Engineer: The target is a HEAT repeat-containing protein from Glycomyces harbinensis, possibly just one domain of it, and the design is an 84-residue minibinder.

Target sequence: MGLMQSGDPQNQEEGFANLLSLAGENIAALVEEFGAEDRDLGLRRWLLELIASAKTAGAIPILKEQLASSDEMLRYWARHGLEILDTKQSRTIL

Starting binder: NNEDNEPPTPEDRELAKFLKSGKFLLKKTKPLAKLKKKIAEALGAEGVIAYAKAMSAFEKGNVRKGIRILKDFSKKVIKELEKN

Predicted structure:
Amino acid sequence: MGLMQSGDPQNQEEGFANLLSLAGENIAALVEEFGAEDRDLGLRRWLLELIASAKTAGAIPILKEQLASSDEMLRYWARHGLEILDTKQSRTIL
Amino acid sequence: NNEDNEPPTPEDRELAKFLKSGKFLLKKTKPLAKLKKKIAEALGAEGVIAYAKAMSAFEKGNVRKGIRILKDFSKKVIKELEKN
Repeated sequence: MGLMQSGDPQNQEEGFANLLSLAGENIAALVEEFGAEDRDLGLRRWLLELIASAKTAGAIPILKEQLASSDEMLRYWARHGLEILDTKQSRTIL
Repeated sequence: NNEDNEPPTPEDRELAKFLKSGKFLLKKTKPLAKLKKKIAEALGAEGVIAYAKAMSAFEKGNVRKGIRILKDFSKKVIKELEKN
């Protein structure tokens, strides 16, 4: 789960934006790591949040798959990622 | 790692704040533009994955494990930069 903190310093927001840019540049590695991790739900949630927030078409297959996840937070990030992509492909899935 | 079980010091907590910001990735990835693209991409991917693993450790209350994960990655980046 992404943490929203009222009054949080801008340094934390800047670091997260840089992390999202790096995630987009390395989406295939993130998807591979997410698929290999089958036991640590907290890590899976963090990985999928980064994948979904990267705003890259490379995330679409795993986001589509996770729409059917048994975990509520994975379903949330899958839908969110497809919504913010707003491509013809992602809209067809939703 | 047995050291992961020790209580965090005030210095550990300040380091954890910096690491949680993600800025350590910015400092480590910008100099990589002068390395071969393939190497830079591999270290960038490892950095993002290490960040996620460290964040999970922080959420579980294990501050020292989260710090160790990110320190180990930072050592790898420094070693690669020293190779020219």

Where is the site?

Analyst: It is mostly helical, with the target's L19, L22, L30, L43, W46 and L47 among polar residues such as N11, N18, N26, E33 and D40. Every structure and binding outcome here is computed, with none measured.

Engineer: Each step makes substitutions in the incumbent, the best binder so far. Does E59M, in its third helix, improve predicted binding?

Analyst: No, it makes it worse. E59 lies against the target's W46 and hydrogen-bonds to it. Methionine is a poor acceptor, which may matter, but the variant has no reliable pose to inspect.

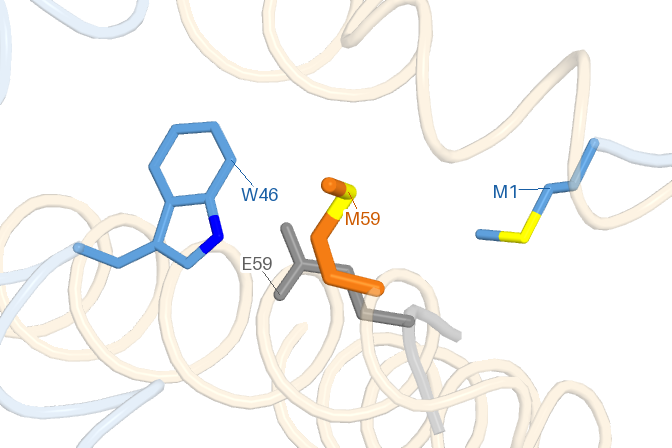
E59M near the target's M1 and W46, with the old side chain gray, the new one orange and target residues blue, as in every close-up. Only one of the repeated predictions is pictured each time, with dashes for its possible hydrogen bonds; the description keeps to bonds found in a majority of the models.

Engineer: So if I introduce I49M, K53F and E59D, does predicted binding go down?

Analyst: Yes, it drops, and the binder's placement becomes uncertain. I49 touches the target's L30 and E33, while K53 forms a salt bridge with E33. Phenylalanine cannot supply that charge, though no single substitution can be blamed.

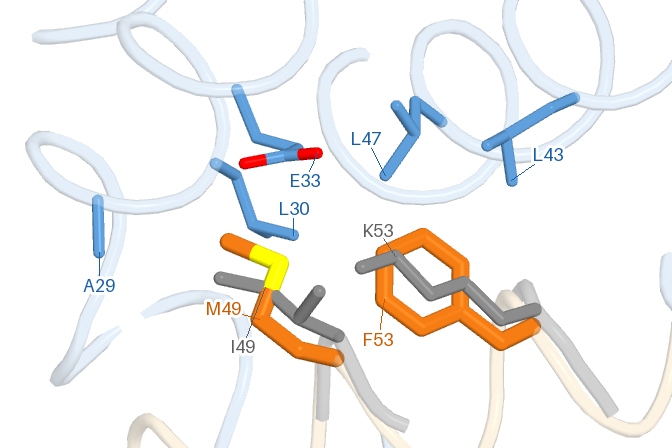
I49M and K53F near the target's L30, E33 and L43.

Engineer: I'm deciding whether to order the E41K, A45V, E59D variant. Is it expected to bind better or worse?

Analyst: Far better, and it becomes the incumbent. A45 has a backbone hydrogen bond to the target's N26; valine loses it but packs against N26, A29 and L30. The shorter D59 keeps both contacts with W46, and position 41 still only grazes N26. The credit belongs to the set.

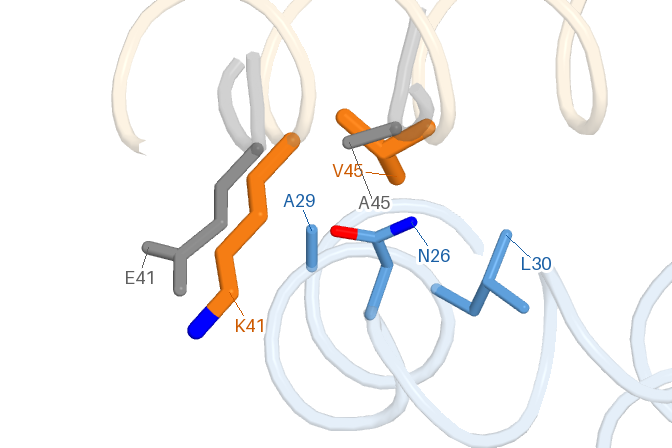
A45V and E41K beside the target's N26, A29 and L30.

Engineer: If we make M55L, do we lose affinity?

Analyst: Yes, predicted affinity falls sharply, leaving no trustworthy pose. M55 rests against the target's W46. Leucine is hydrophobic too, but its branched shape may fit the ring less well than flexible methionine.

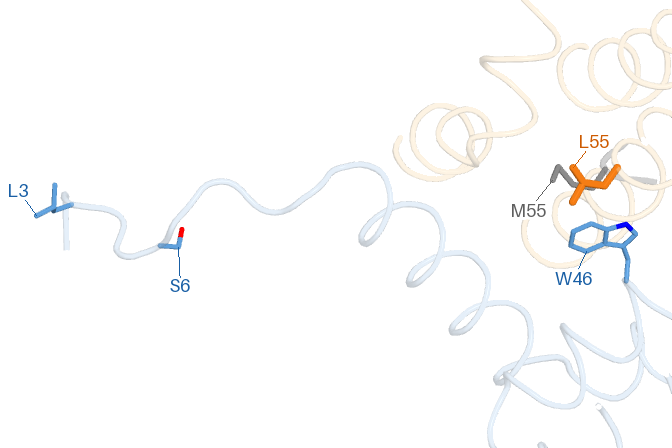
M55L near the target's L3, S6 and W46.

Engineer: Do G22Y, V45E and S56L together improve predicted binding?

Analyst: No, they make it far worse, with no dependable pose. The binder's loop residue G22 skims the target's G15, and S56 sits against L43, so larger residues could crowd either spot. V45E also puts charge where valine meets L30. Any of these might contribute.

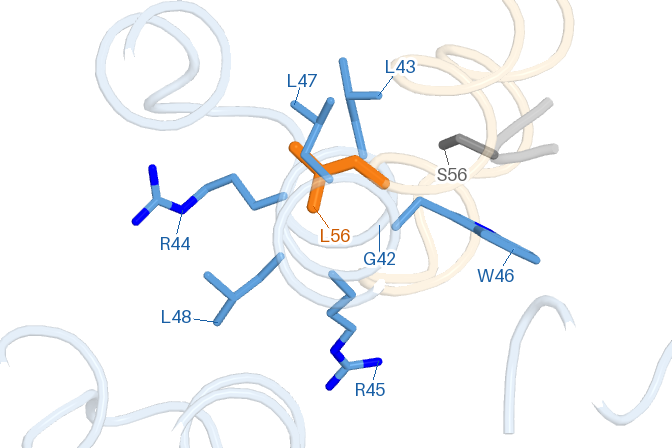
S56L laid onto the incumbent's pose, near the target's G42, L43 and W46.

Engineer: So if I introduce S21A, in the first helix, does predicted binding go down?

Analyst: Yes, it drops. Serine brushes the target's N11, Q12, G15 and F16, while alanine holds no lasting contact. The binder shifts, losing packing on N18, L22 and L30, so the hydroxyl may help position it.

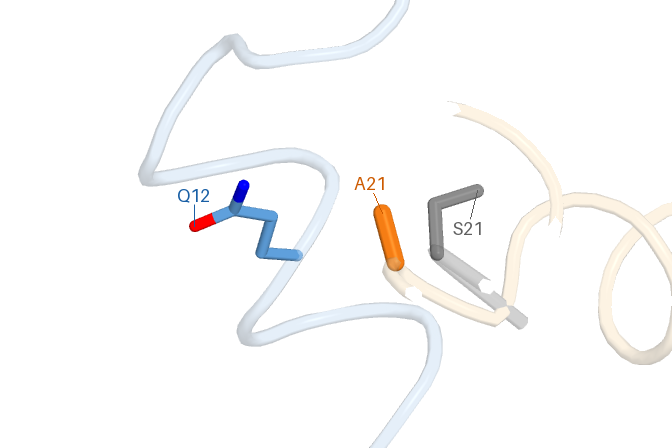
S21A beside the target's Q12.

Engineer: Before I order S56I, is it expected to bind better or worse?

Analyst: Far worse. Isoleucine still meets the target's L43, but the binder moves. Its K23 gains a salt bridge to E14, while K53 loses its bridge to E33 and A52 leaves L47. Position 56 seems to have little room.

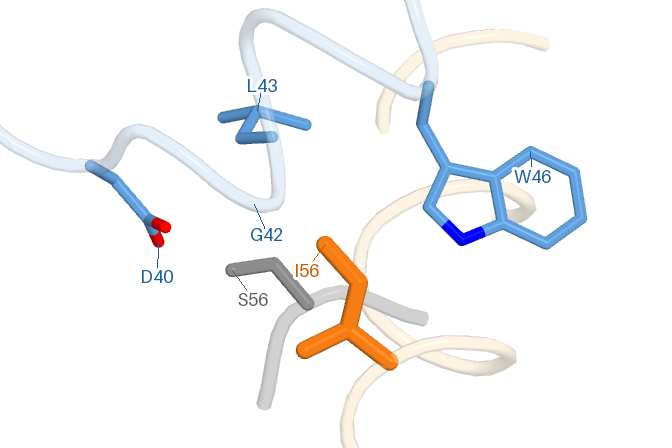
S56I among the target's D40, G42, L43 and W46.

Engineer: If we make S21L and K60L, do we lose affinity?

Analyst: Yes, predicted affinity falls steeply. L21 makes only glancing contact, and L60 gives up lysine's salt bridge to the target's D40 for nothing steady. That lost charge pair is a plausible cause, but is not isolated.

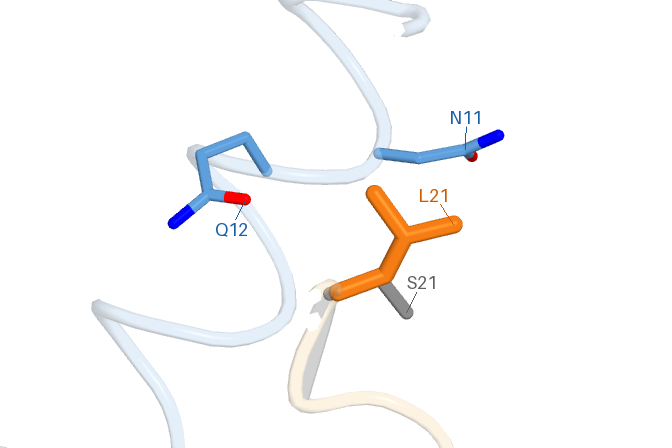
S21L near the target's N11 and Q12.

Engineer: Does L26F with V45P improve predicted binding?

Analyst: No, it makes it far worse. In the binder's second helix, position 26 keeps the target's N18, adding a backbone hydrogen bond to it and packing on L19 and L22. But P45 loses L30, the pose shifts and the K53 salt bridge breaks. Proline may also strain the third helix.

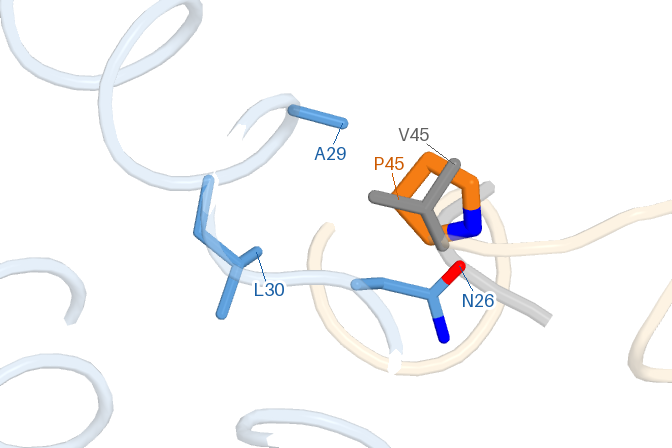
V45P beside the target's N26, A29 and L30.

Engineer: So if I introduce K23N and K41Q, does predicted binding go down?

Analyst: No, it holds about steady, and the incumbent stays. N23 loses lysine's hydrogen bond to the target's N11, and Q41 grazes N26 as before. Neither lysine looks essential here.

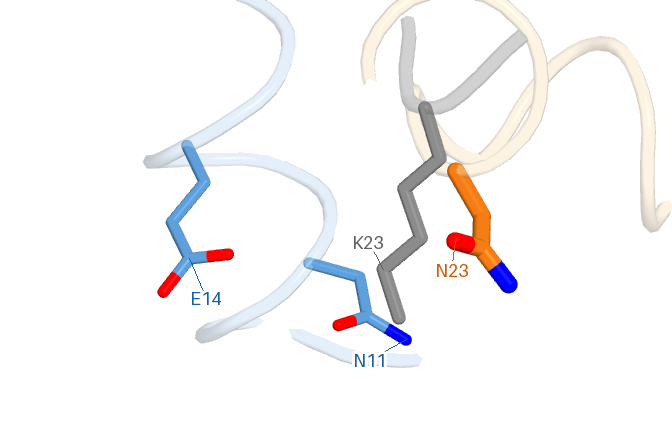
K23N near the target's N11 and E14.

Engineer: I'm considering ordering L26M. Is it expected to bind better or worse?

Analyst: Far worse. Leucine packs on the target's N18, whereas methionine reaches E14, and the binder's T29 loses L22. Leucine's shape may help seat this helix, though these changes hardly explain so large a drop.

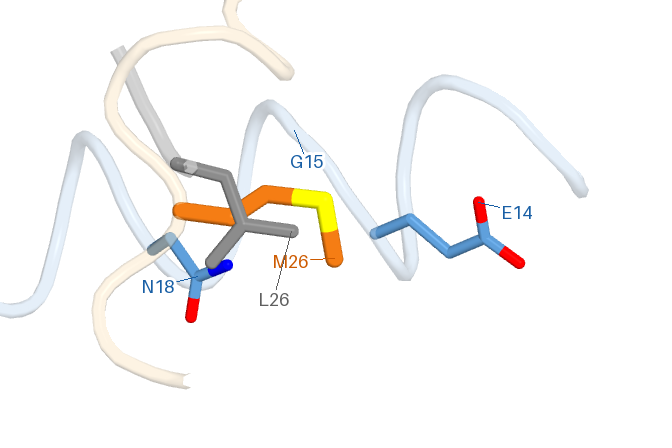
L26M beside the target's E14, G15 and N18.

Engineer: If we make P8A and G44A, do we lose affinity?

Analyst: No, we gain it in the prediction, and this becomes the incumbent. Loop position 8 has no stable target contact either way. G44 scarcely reaches the target's L22, while alanine packs on L22 and A23. The binder resettles, moving L26 onto G15 and F16, and T29 onto L19. The added methyl, which also suits a helix, is the likelier cause, but P8A may contribute.

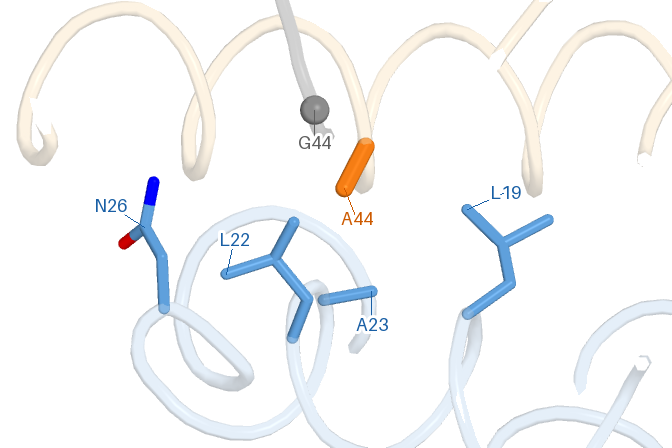
G44A near the target's L19, L22, A23 and N26.

Engineer: Does L25F improve predicted binding?

Analyst: No, it makes it worse. Both side chains contact the target's F16 and L19, but the binder's neighbouring L26 loses F16. The ring may disturb nearby packing.

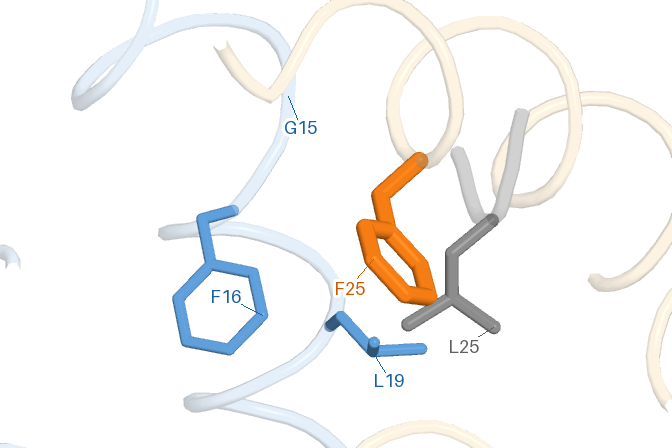
L25F beside the target's G15, F16 and L19.

Engineer: So if I introduce L32Q, does predicted binding go down?

Analyst: Yes, it drops. Leucine lightly touches the target's L22, and glutamine makes no consistent contact. So small a change explains little; perhaps leucine supports the binder's own fold.

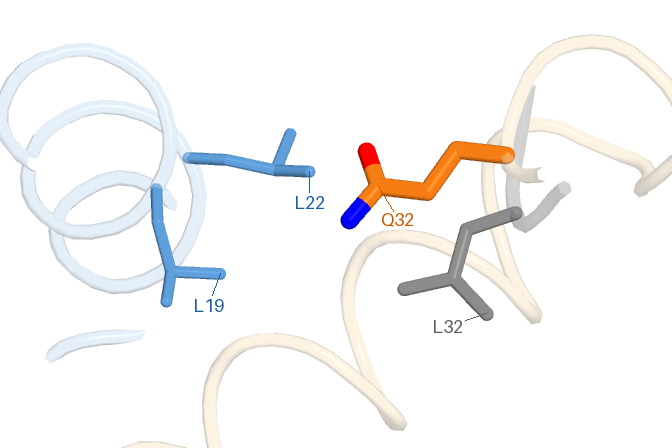
L32Q near the target's L19 and L22.

Engineer: Suppose I order L32W with A52E. Is it expected to bind better or worse?

Analyst: Far worse, with no credible pose. A52 nestles against the target's W46 and L47, an unfavorable place to bury a charge. Tryptophan also adds bulk near L22, so either could be responsible.

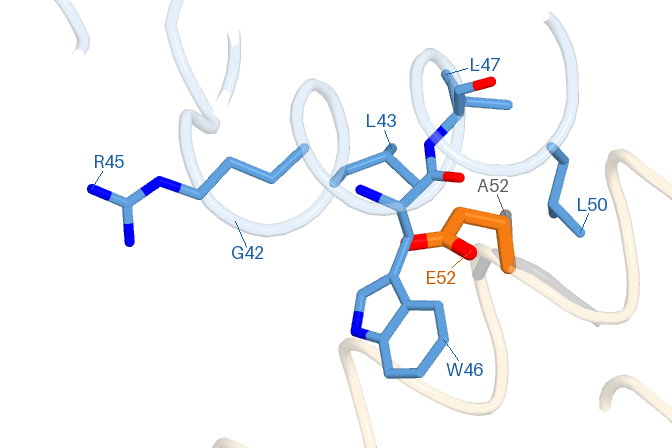
A52E laid onto the incumbent's pose, near the target's L43, W46 and L47.

Engineer: If we make L26K and A44V, do we lose affinity?

Analyst: Yes, predicted affinity falls. K26 keeps the target's G15 but loses F16, while V44 adds L19 to its packing on L22 and A23. The lost leucine or crowding by valine could explain it.

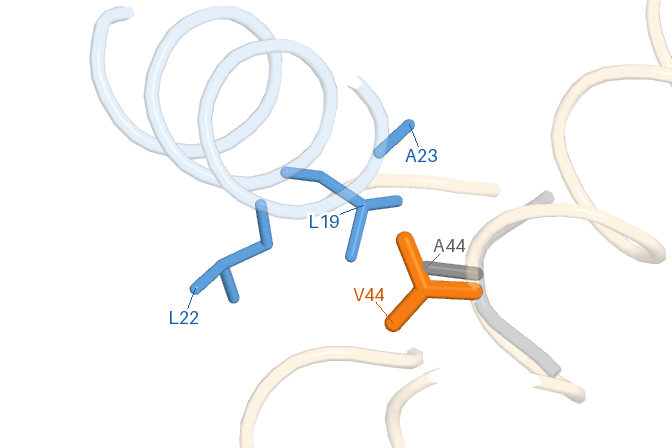
A44V beside the target's L19, L22 and A23.

Engineer: Does V45A improve predicted binding?

Analyst: Yes, and it becomes the incumbent. Valine contacts the target's A23, N26, A29 and L30; alanine keeps only N26. The binder shifts, bringing K23 onto N11 and moving L26 from G15 and F16 to E14 and N18. With A44 present, the smaller neighbour may allow a better overall fit.

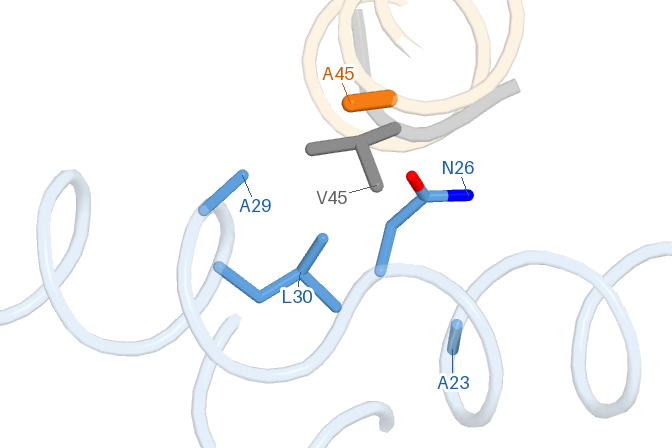
V45A near the target's A23, N26, A29 and L30.

Engineer: Which design is best overall?

Analyst: That one, carrying P8A, E41K, G44A and E59D, with position 45 back to alanine. It is predicted to bind far better than the start, with a confidently modelled interface.

Final binder: NNEDNEPATPEDRELAKFLKSGKFLLKKTKPLAKLKKKIAKALAAEGVIAYAKAMSAFDKGNVRKGIRILKDFSKKVIKELEKN

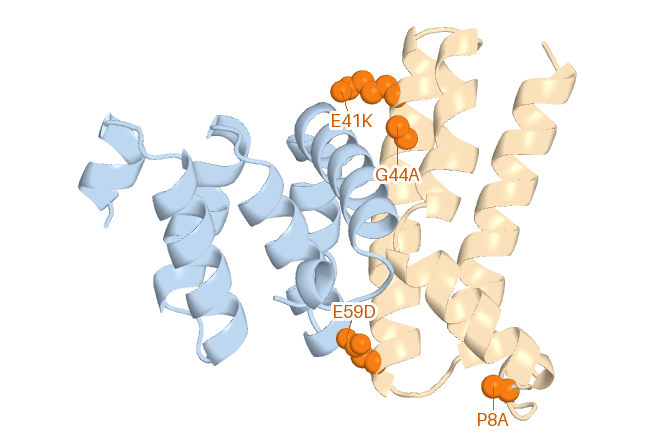
The final complex, with the target pale blue, the binder pale orange and side chains that differ from the start as orange spheres.

Engineer: What does this target want from a binder?

Analyst: The predictions favor a close hydrophobic fit along the binder's third helix: V48 against the target's L19, L22 and L30, Y51 against L3 and L19, and methionine at 55 against W46. They favor small residues at 44, 45, 52 and 56, with S56 hydrogen-bonding to the backbone of L43.

Around that, the best model pairs K53 with the target's E33 and K60 with D40. It has an acceptor, D59, for W46, and hydrogen bonds from T29 to N18 and from K41 to N26 and the backbone of E25. Elsewhere in the binder, the predictions favor keeping serine at 21 and leucine at 25, 26 and 32.

They argue against bulk at 56 and, less certainly because those substitutions came in combinations, against charge at 45 or 52, proline at 45 and removing the lysines at 53 or 60. Extra local contact is a poor guide when it displaces the rest of the interface.